Biochemist: The target is a nuclear transport factor 2 family protein from Actinomycetes. What site does our 92-residue minibinder cover?

Target sequence: MFRMTQYPAPADVAVRFIKAWGSQDMDAVAGLLAEDVTFESPRMKVHGAESTLATLGEFSQVVTGIDVLAVLGDDRQAMIMYDMATGPFGTLRVVDHLIVENGKIKADSIVFDTYELRKAQEG

Starting binder: DDDLDDDEAAFLLAYLIFNPFGGPRNPFRPSRRARRRARYRVEIDSRFRNARGRDDSFEFKYYTDNEELARFARRAARAFARRLRRYARRRR

This is the structural model for those sequences.
Amino acid sequence: MFRMTQYPAPADVAVRFIKAWGSQDMDAVAGLLAEDVTFESPRMKVHGAESTLATLGEFSQVVTGIDVLAVLGDDRQAMIMYDMATGPFGTLRVVDHLIVENGKIKADSIVFDTYELRKAQEG
Amino acid sequence: DDDLDDDEAAFLLAYLIFNPFGGPRNPFRPSRRARRRARYRVEIDSRFRNARGRDDSFEFKYYTDNEELARFARRAARAFARRLRRYARRRR
């Protein structure tokens, strides 16, 4: 039987990615990254699947829970918003903007709100 | 930066990313005020070839007026770049 290969929608890739990362399933994360992926956060940019995987693995170690709030996407991108519970930083609300090609993440840009951390640091 | 091992540096860099110890939230697009006020600029740009012959890279930017935070961020980012380079060179 011939099976047509269909890539999951970028929104589905986003949910798989965040849930895998949040549960420290790094083999699953690795399967979702393009070899030339770029990862960007407010202070750091990483290029390459191996380096991005290592970086995401390190970040996952502070995560104690993920609550996905919304996911939206089209044929080439997704935005996923979630609450990320951490040990040292409390709960952060994060959005990833993902560019997805052929079922693989080519770019992941994250933004998050640090208001409570900044307020506690100032107080 | 020799007083941090690679595992300590990775954790502390994650701490810097999520905990804004001061300075601009996005130093890749700093405001004019933030740049004028920052006495210390920590900028790490590491490029290396991985075991598959492809180029990997790591960039980190952190601007602050706090000397201790600048030293800390510089040590942590340099150690993390070494960890990434070592990881990228492994054949697994």

Structural biologist: The site includes a target strand carrying Met44 through His47, the neighboring Arg43, a helical face bearing Glu50, Ser51 and Glu58, and a hydrophobic group formed by Phe59, Met84, Phe89, Leu92 and Phe112. The binder meets it mainly with two helices and its second strand. All structures and binding effects here are computed, not measured.

Biochemist: In the first round, would you expect Phe18→Glu/Arg54→Gln to loosen the binder's hold?

Structural biologist: Yes, the predicted hold loosens greatly. Binder Phe18, in the first helix, rests against that whole hydrophobic group, whereas glutamate makes only a backbone hydrogen bond to target Arg43. On the strand, Gln54 replaces a salt bridge to target Glu35 with a hydrogen bond. Losing the aromatic packing probably costs more, though the replacements are not separated.

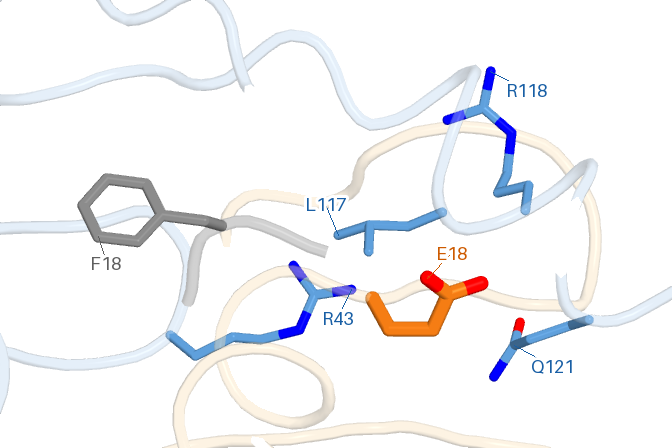
Phe18→Glu, with the old binder overlaid on the new pose, shows the old side chain in gray, the new in orange, and target Arg43, Leu117, Arg118 and Gln121 in blue. These views use one predicted model apiece and draw its polar contacts as dashes; the discussion ignores those that don't recur across predictions.

Biochemist: Does Asp56→Pro turn the starting design into a better or a worse binder?

Structural biologist: A far worse binder, by prediction. Binder Asp56, on the second strand, hydrogen-bonds to the backbone and side chain of target Ser51. Proline lacks the carboxylate and tends to disrupt strands. Either could matter, but the variant cannot be placed reliably on the target.

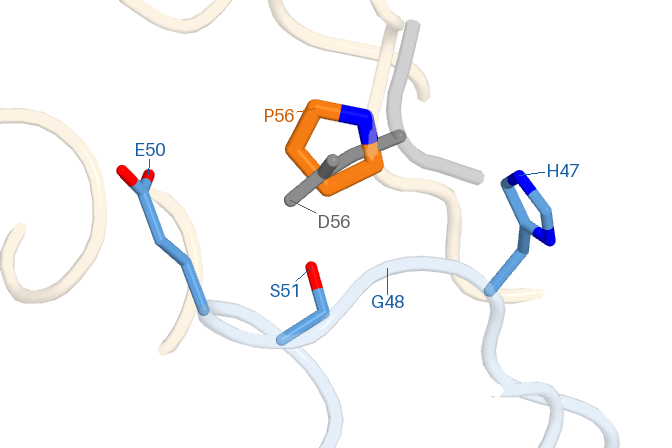
Asp56→Pro is shown with target His47, Gly48, Glu50 and Ser51.

Biochemist: Hypothetically, would Phe58→Lys make binding worse or better?

Structural biologist: Much worse in the model. Binder Phe58 extends from the same strand to lie against target Met44. A charged lysine presumably suits that nonpolar neighbor poorly, although the variant's binding arrangement is too uncertain to describe.

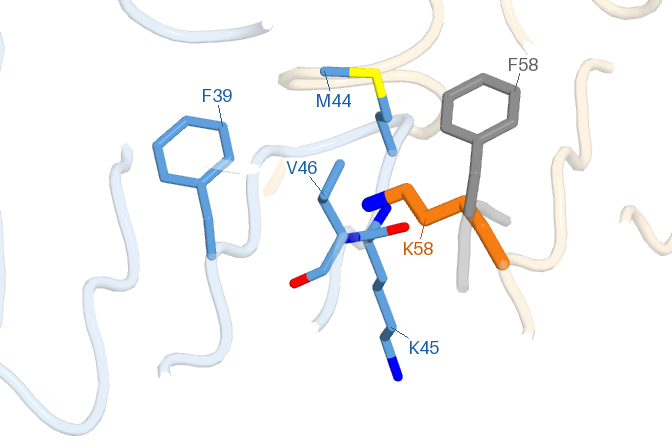
Phe58→Lys is overlaid on the earlier pose beside target Phe39, Met44, Lys45 and Val46.

Biochemist: Would you expect Leu84→His/Tyr87→Val to loosen the hold?

Structural biologist: Yes, it is predicted to loosen sharply. In the binder's second helix, Leu84 touches target Ser51, and Tyr87 covers target Glu50 and Ala54. A more polar residue and a shorter one may spoil that fit, but there is no dependable pose, and neither can be blamed alone. The starting sequence remains the working design.

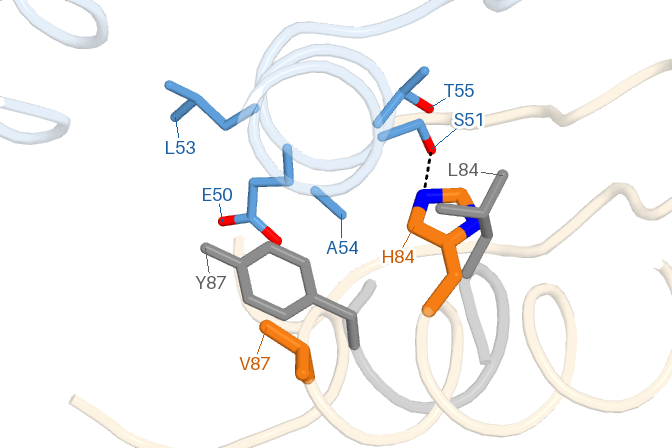
Leu84→His/Tyr87→Val appears with target Glu50, Ser51 and Ala54.

Biochemist: How do you assess Leu13→Phe: a better or a worse binder?

Structural biologist: Neither; predicted binding stays comparable. Either side chain reaches target Met44 from the first helix, suggesting room for a larger hydrophobic group. Binder Arg52 loses its salt bridge to target Glu50 at no evident cost. Leucine stays.

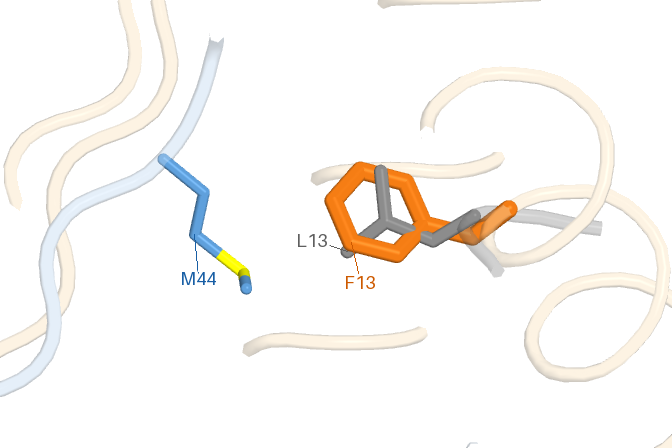
Leu13→Phe is shown beside target Met44.

Biochemist: Would Asp56→Glu make binding worse or better?

Structural biologist: Better, as computed. Glutamate preserves the hydrogen bonds to target Ser51, adds one to the backbone of target Glu50, and lies against target Gly48 and Glu50. Its extra methylene plausibly brings the carboxylate closer to the backbone amides at the start of that target helix. Binder Asn50 and Leu84 also gain contact with target Glu50 and Ala54, respectively. This becomes the working design.

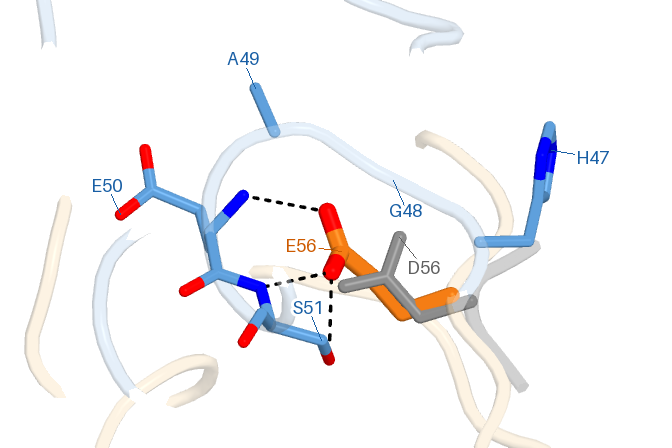
Asp56→Glu appears alongside target His47 through Ser51.

Biochemist: Would you expect Asn19→Asp/Glu56→Val to loosen its hold?

Structural biologist: Yes, the modelled hold is far looser. Valine only grazes target His47 and Ser51, giving up glutamate's hydrogen bonds. Binder Asp19, in a loop, gains a salt bridge to target Arg43, while binder Leu16 loses its backbone bond there. The missing carboxylate at position 56 is a likely cause, consistent with the proline result, but Asp19 may contribute. Neither is kept.

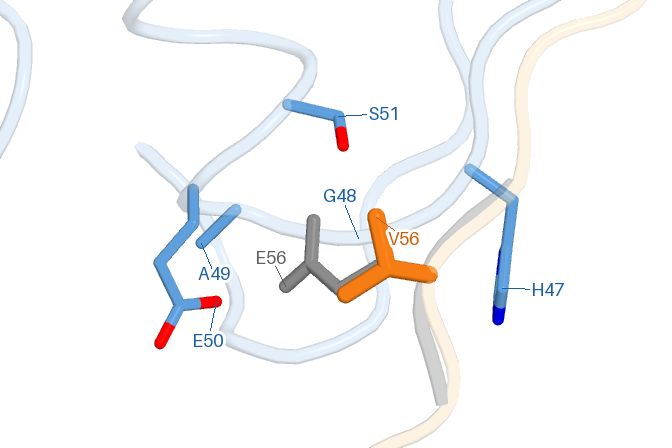
Glu56→Val appears alongside target His47 through Ser51.

Biochemist: Does Phe11→Tyr/Ile17→Met give a better or a worse binder?

Structural biologist: Neither; the prediction is comparable. In the first helix, Tyr11 meets target Pro88, where phenylalanine only brushes target Phe89. Binder Ile17 touches target Met44, whereas methionine reaches target Ser41, Phe59 and Phe112 and makes a backbone bond to Arg43. Second-helix packing against target Glu58 and Ala54 is lost, perhaps offsetting those gains. The pair is set aside.

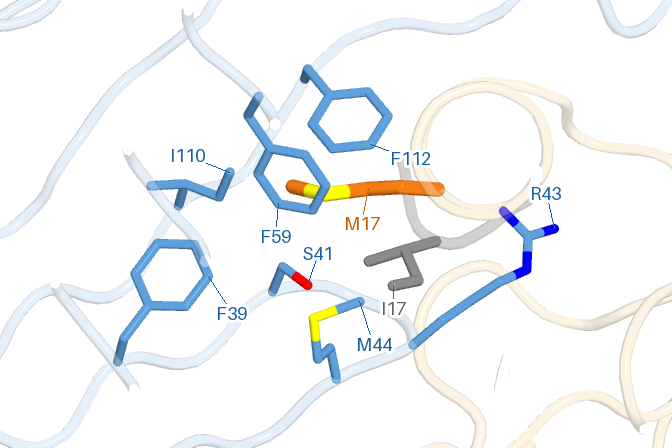
Ile17→Met is shown among target Ser41, Arg43, Met44, Phe59 and Phe112.

Biochemist: Hypothetically, would Asp55→Glu/Tyr62→Leu make binding worse or better?

Structural biologist: Neither better nor worse in the model. On the binder's strand, either acid at position 55 scarcely reaches target His47 and Gly48, and leucine preserves tyrosine's contact with target Arg43. Some contacts with target Glu50, Ala54 and Glu58 lapse elsewhere, without apparent penalty. The working design stands.

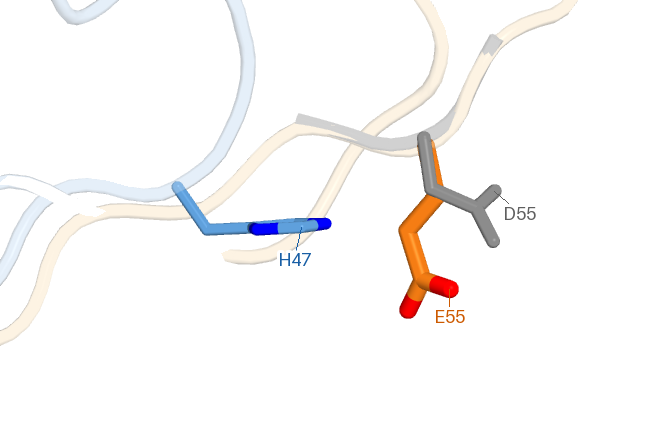
Asp55→Glu is shown beside target His47.

Biochemist: Would you expect Ile17→Met/Asn19→Gly to loosen the hold?

Structural biologist: No, it is predicted to tighten. Methionine keeps isoleucine's contact with target Met44 and adds target Phe39, Ser41 and Phe59. Binder Asn19 only skims target Leu117, whereas glycine makes a backbone hydrogen bond to target Arg43. Binder Leu13 also gains packing against target Thr55 and Glu58 as the second helix loses some.

Glycine's flexibility may help the loop and methionine settle together. Met17 brings no gain alongside Tyr11, and Gly19 is untested alone, so the credit belongs to the pair. Both join Glu56 in the working design.

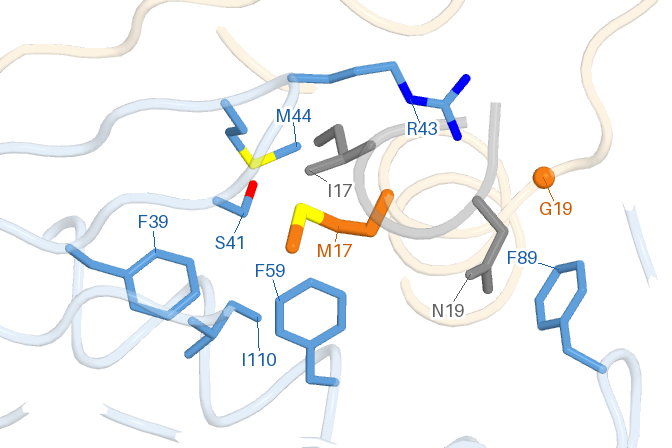
Ile17→Met/Asn19→Gly appears with target Phe39, Ser41, Arg43, Met44 and Phe59.

Biochemist: Does Arg49→Lys/Lys61→His turn that into a better or a worse binder?

Structural biologist: Neither; computed binding stays comparable. Binder position 49, on the first strand, has no lasting target contact either way. Position 61 pairs with target Arg43 backbone to backbone, which histidine can do too. Neither replacement is carried forward.

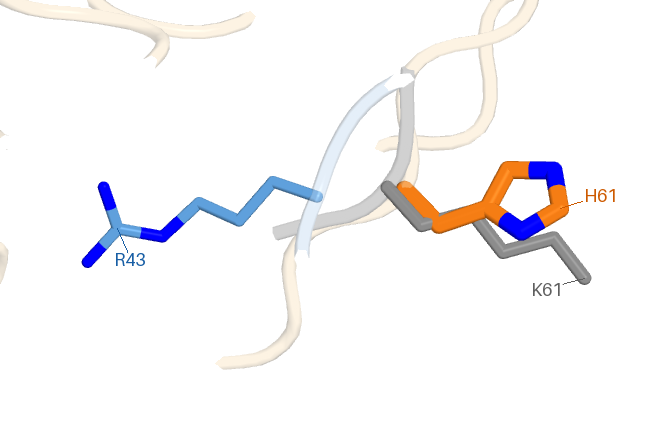
Lys61→His is shown beside target Arg43.

Biochemist: Would Arg52→Met make binding worse or better?

Structural biologist: Neither, by prediction. This binder loop gives up its salt bridges to target Glu35 and Glu50, and methionine finds no stable partner. Binder Gly19 also loses its bond to target Arg43. The salt bridges may be worth little because water competes for those charges. Arginine stays.

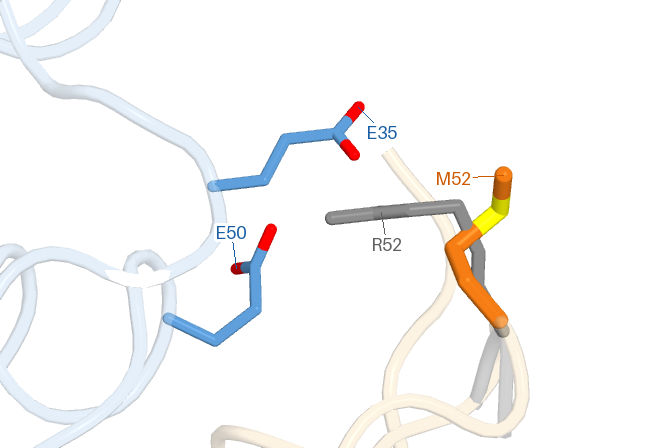
Arg52→Met appears with target Glu35 and Glu50.

Biochemist: Would you expect Tyr87→His to loosen the hold?

Structural biologist: No, the predicted hold is essentially unchanged. Histidine retains the contact with target Ala54 and both touches and hydrogen-bonds to target Glu50, while binder Arg92 loses its salt bridge to that glutamate. It may be an even exchange, and tyrosine remains.

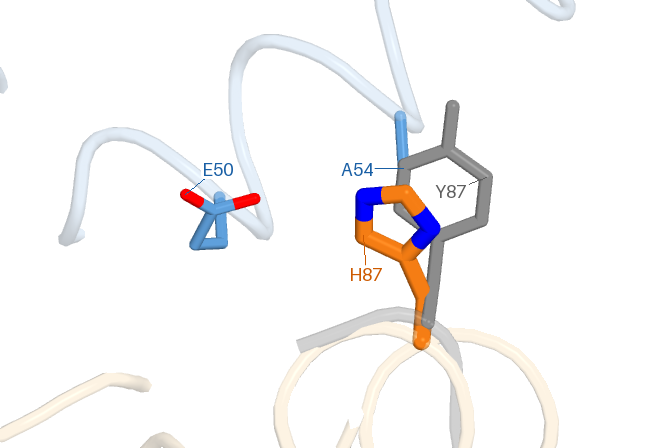
Tyr87→His is shown with target Glu50 and Ala54.

Biochemist: How do you assess Met17→Asn/Ser57→Arg: a better or a worse binder?

Structural biologist: A worse binder in the model. Asparagine hydrogen-bonds to target Ser41, makes a backbone bond to target Arg43, and still touches target Met44 and Phe59, but loses Phe39. Binder position 57 keeps its backbone pairing with target His47. A short polar group probably suits methionine's largely nonpolar surroundings poorly, though arginine could share the blame. Both are dropped.

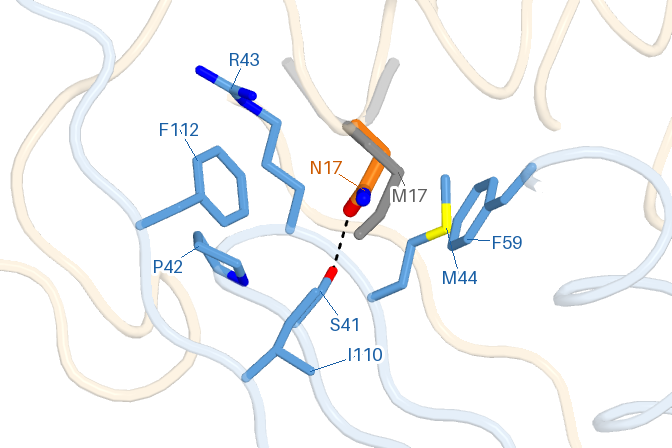
Met17→Asn appears among target Ser41, Arg43, Met44 and Phe59.

Biochemist: Hypothetically, would Leu13→Val make binding worse or better?

Structural biologist: Neither better nor worse, as computed. The shorter valine keeps target Glu58 and Phe59 but loses Met44 and Thr55. Binder Phe80 picks up target Thr55, and binder Ala9 meets target Glu58, so neighbors may compensate. The working design keeps leucine.

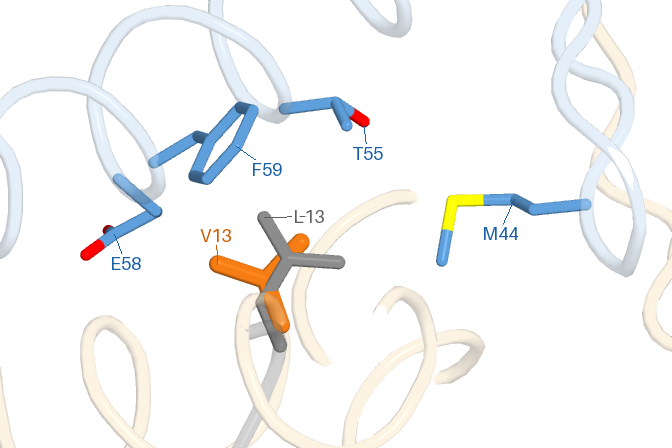
Leu13→Val is shown with target Met44, Thr55, Glu58 and Phe59.

Biochemist: Would you expect Phe18→Tyr to loosen the hold?

Structural biologist: Yes, the modelled hold loosens. Both rings lie against target Phe59, Met84, Phe89, Leu92 and Phe112, so the contacts do not explain the difference. My inference is that burying a hydroxyl in this hydrophobic pocket is costly, which fits the earlier round containing glutamate here. Phenylalanine stays.

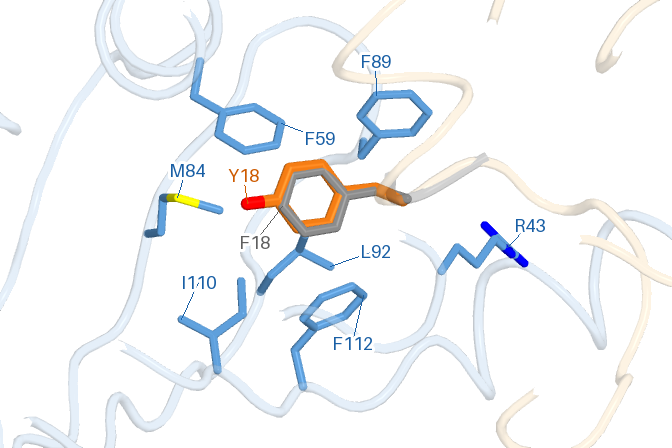
Phe18→Tyr appears among target Phe59, Met84, Phe89, Leu92 and Phe112.

Biochemist: Does Arg52→Lys/Glu59→Ser give a better or a worse binder?

Structural biologist: Neither; it is expected to stay comparable. Lysine retains the salt bridge to target Glu35 but not Glu50. On the binder's strand, serine preserves the backbone pairing with target Lys45, which apparently does not need glutamate's side chain. Neither is adopted.

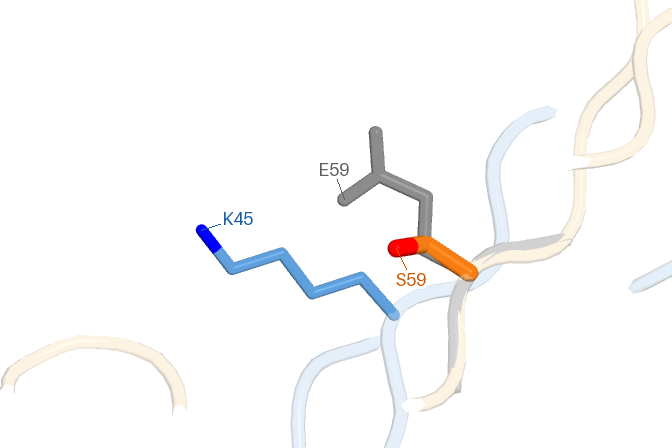
Glu59→Ser is shown beside target Lys45.

Biochemist: Would Phe60→Met make binding worse or better?

Structural biologist: Worse, by prediction. Binder Phe60, on the strand, lies against target Arg43, which methionine hardly reaches. A flat ring may support arginine better than a flexible chain does. Contacts also shift elsewhere, with binder Phe18 losing target Phe59, so the cause may not be purely local. Phe60 is retained.

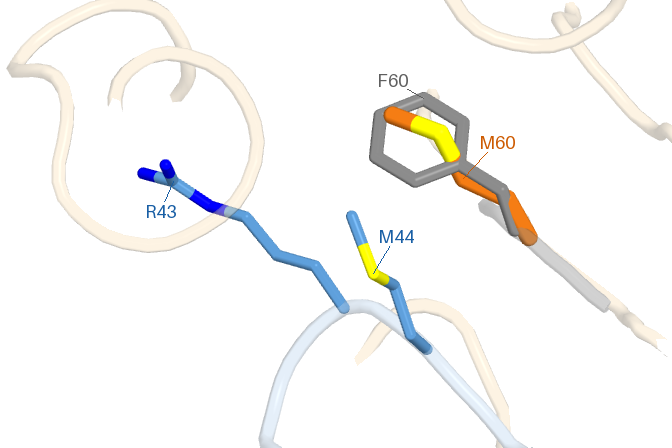
Phe60→Met appears with target Arg43 and Met44.

Biochemist: Would you expect Phe11→Tyr/Tyr62→Leu to loosen the hold?

Structural biologist: No, the computed hold is about the same. Either ring at binder position 11 merely brushes target Val62, with tyrosine also grazing Pro88. Binder Leu62 makes less contact with target Arg43 than tyrosine does. Both positions seem peripheral, and the working design stands.

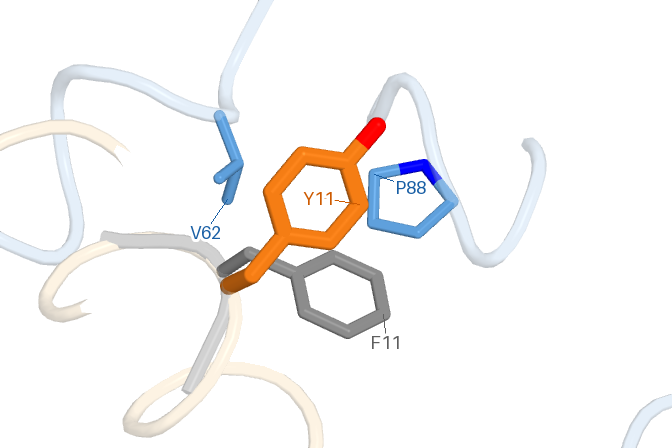
Phe11→Tyr is shown with target Val62 and Pro88.

Biochemist: Which design comes out best overall?

Structural biologist: The one carrying Ile17→Met/Asn19→Gly/Asp56→Glu. It is predicted to bind far better than the start, and its interface is modelled with confidence.

Final binder: DDDLDDDEAAFLLAYLMFGPFGGPRNPFRPSRRARRRARYRVEIDSRFRNARGRDESFEFKYYTDNEELARFARRAARAFARRLRRYARRRR

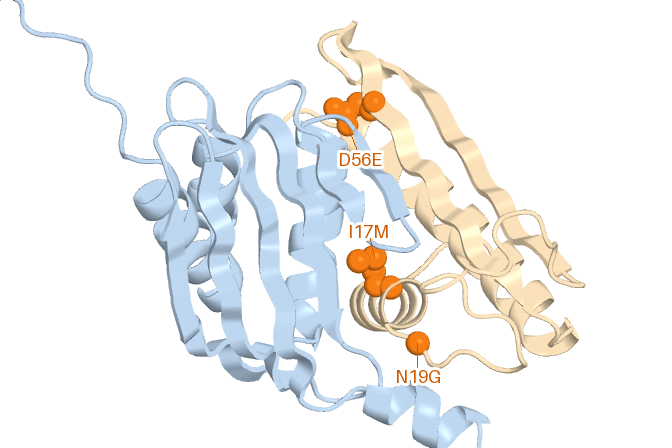
The whole final complex shows the target in pale blue and the binder in pale orange, with side chains that differ from the start as orange spheres.

Biochemist: What does this target want from a binder?

Structural biologist: The predictions favor nonpolar packing from the first helix, with phenylalanine at binder position 18 in the hydrophobic pocket and Met17 accompanied by Gly19. On the binder's strand, they favor glutamate at 56 to hydrogen-bond with target Glu50 and Ser51, and phenylalanines at 58 and 60 against target Met44 and Arg43. Binder positions 57, 59 and 61 supply backbone pairing that survives the replacements tried. Positions 11, 49, 52, 55 and 62 appear tolerant, and 13 accepts smaller or larger hydrophobic residues.

The predictions argue against polar groups at binder position 18, proline at 56, lysine at 58 and losing the ring at 60. Paired replacements suggest, less certainly, avoiding Asn17, Val56, and His84 together with Val87. Overall, they favor preserving the aromatic packing and the hydrogen bonds of binder Glu56 over salt bridges at the rim.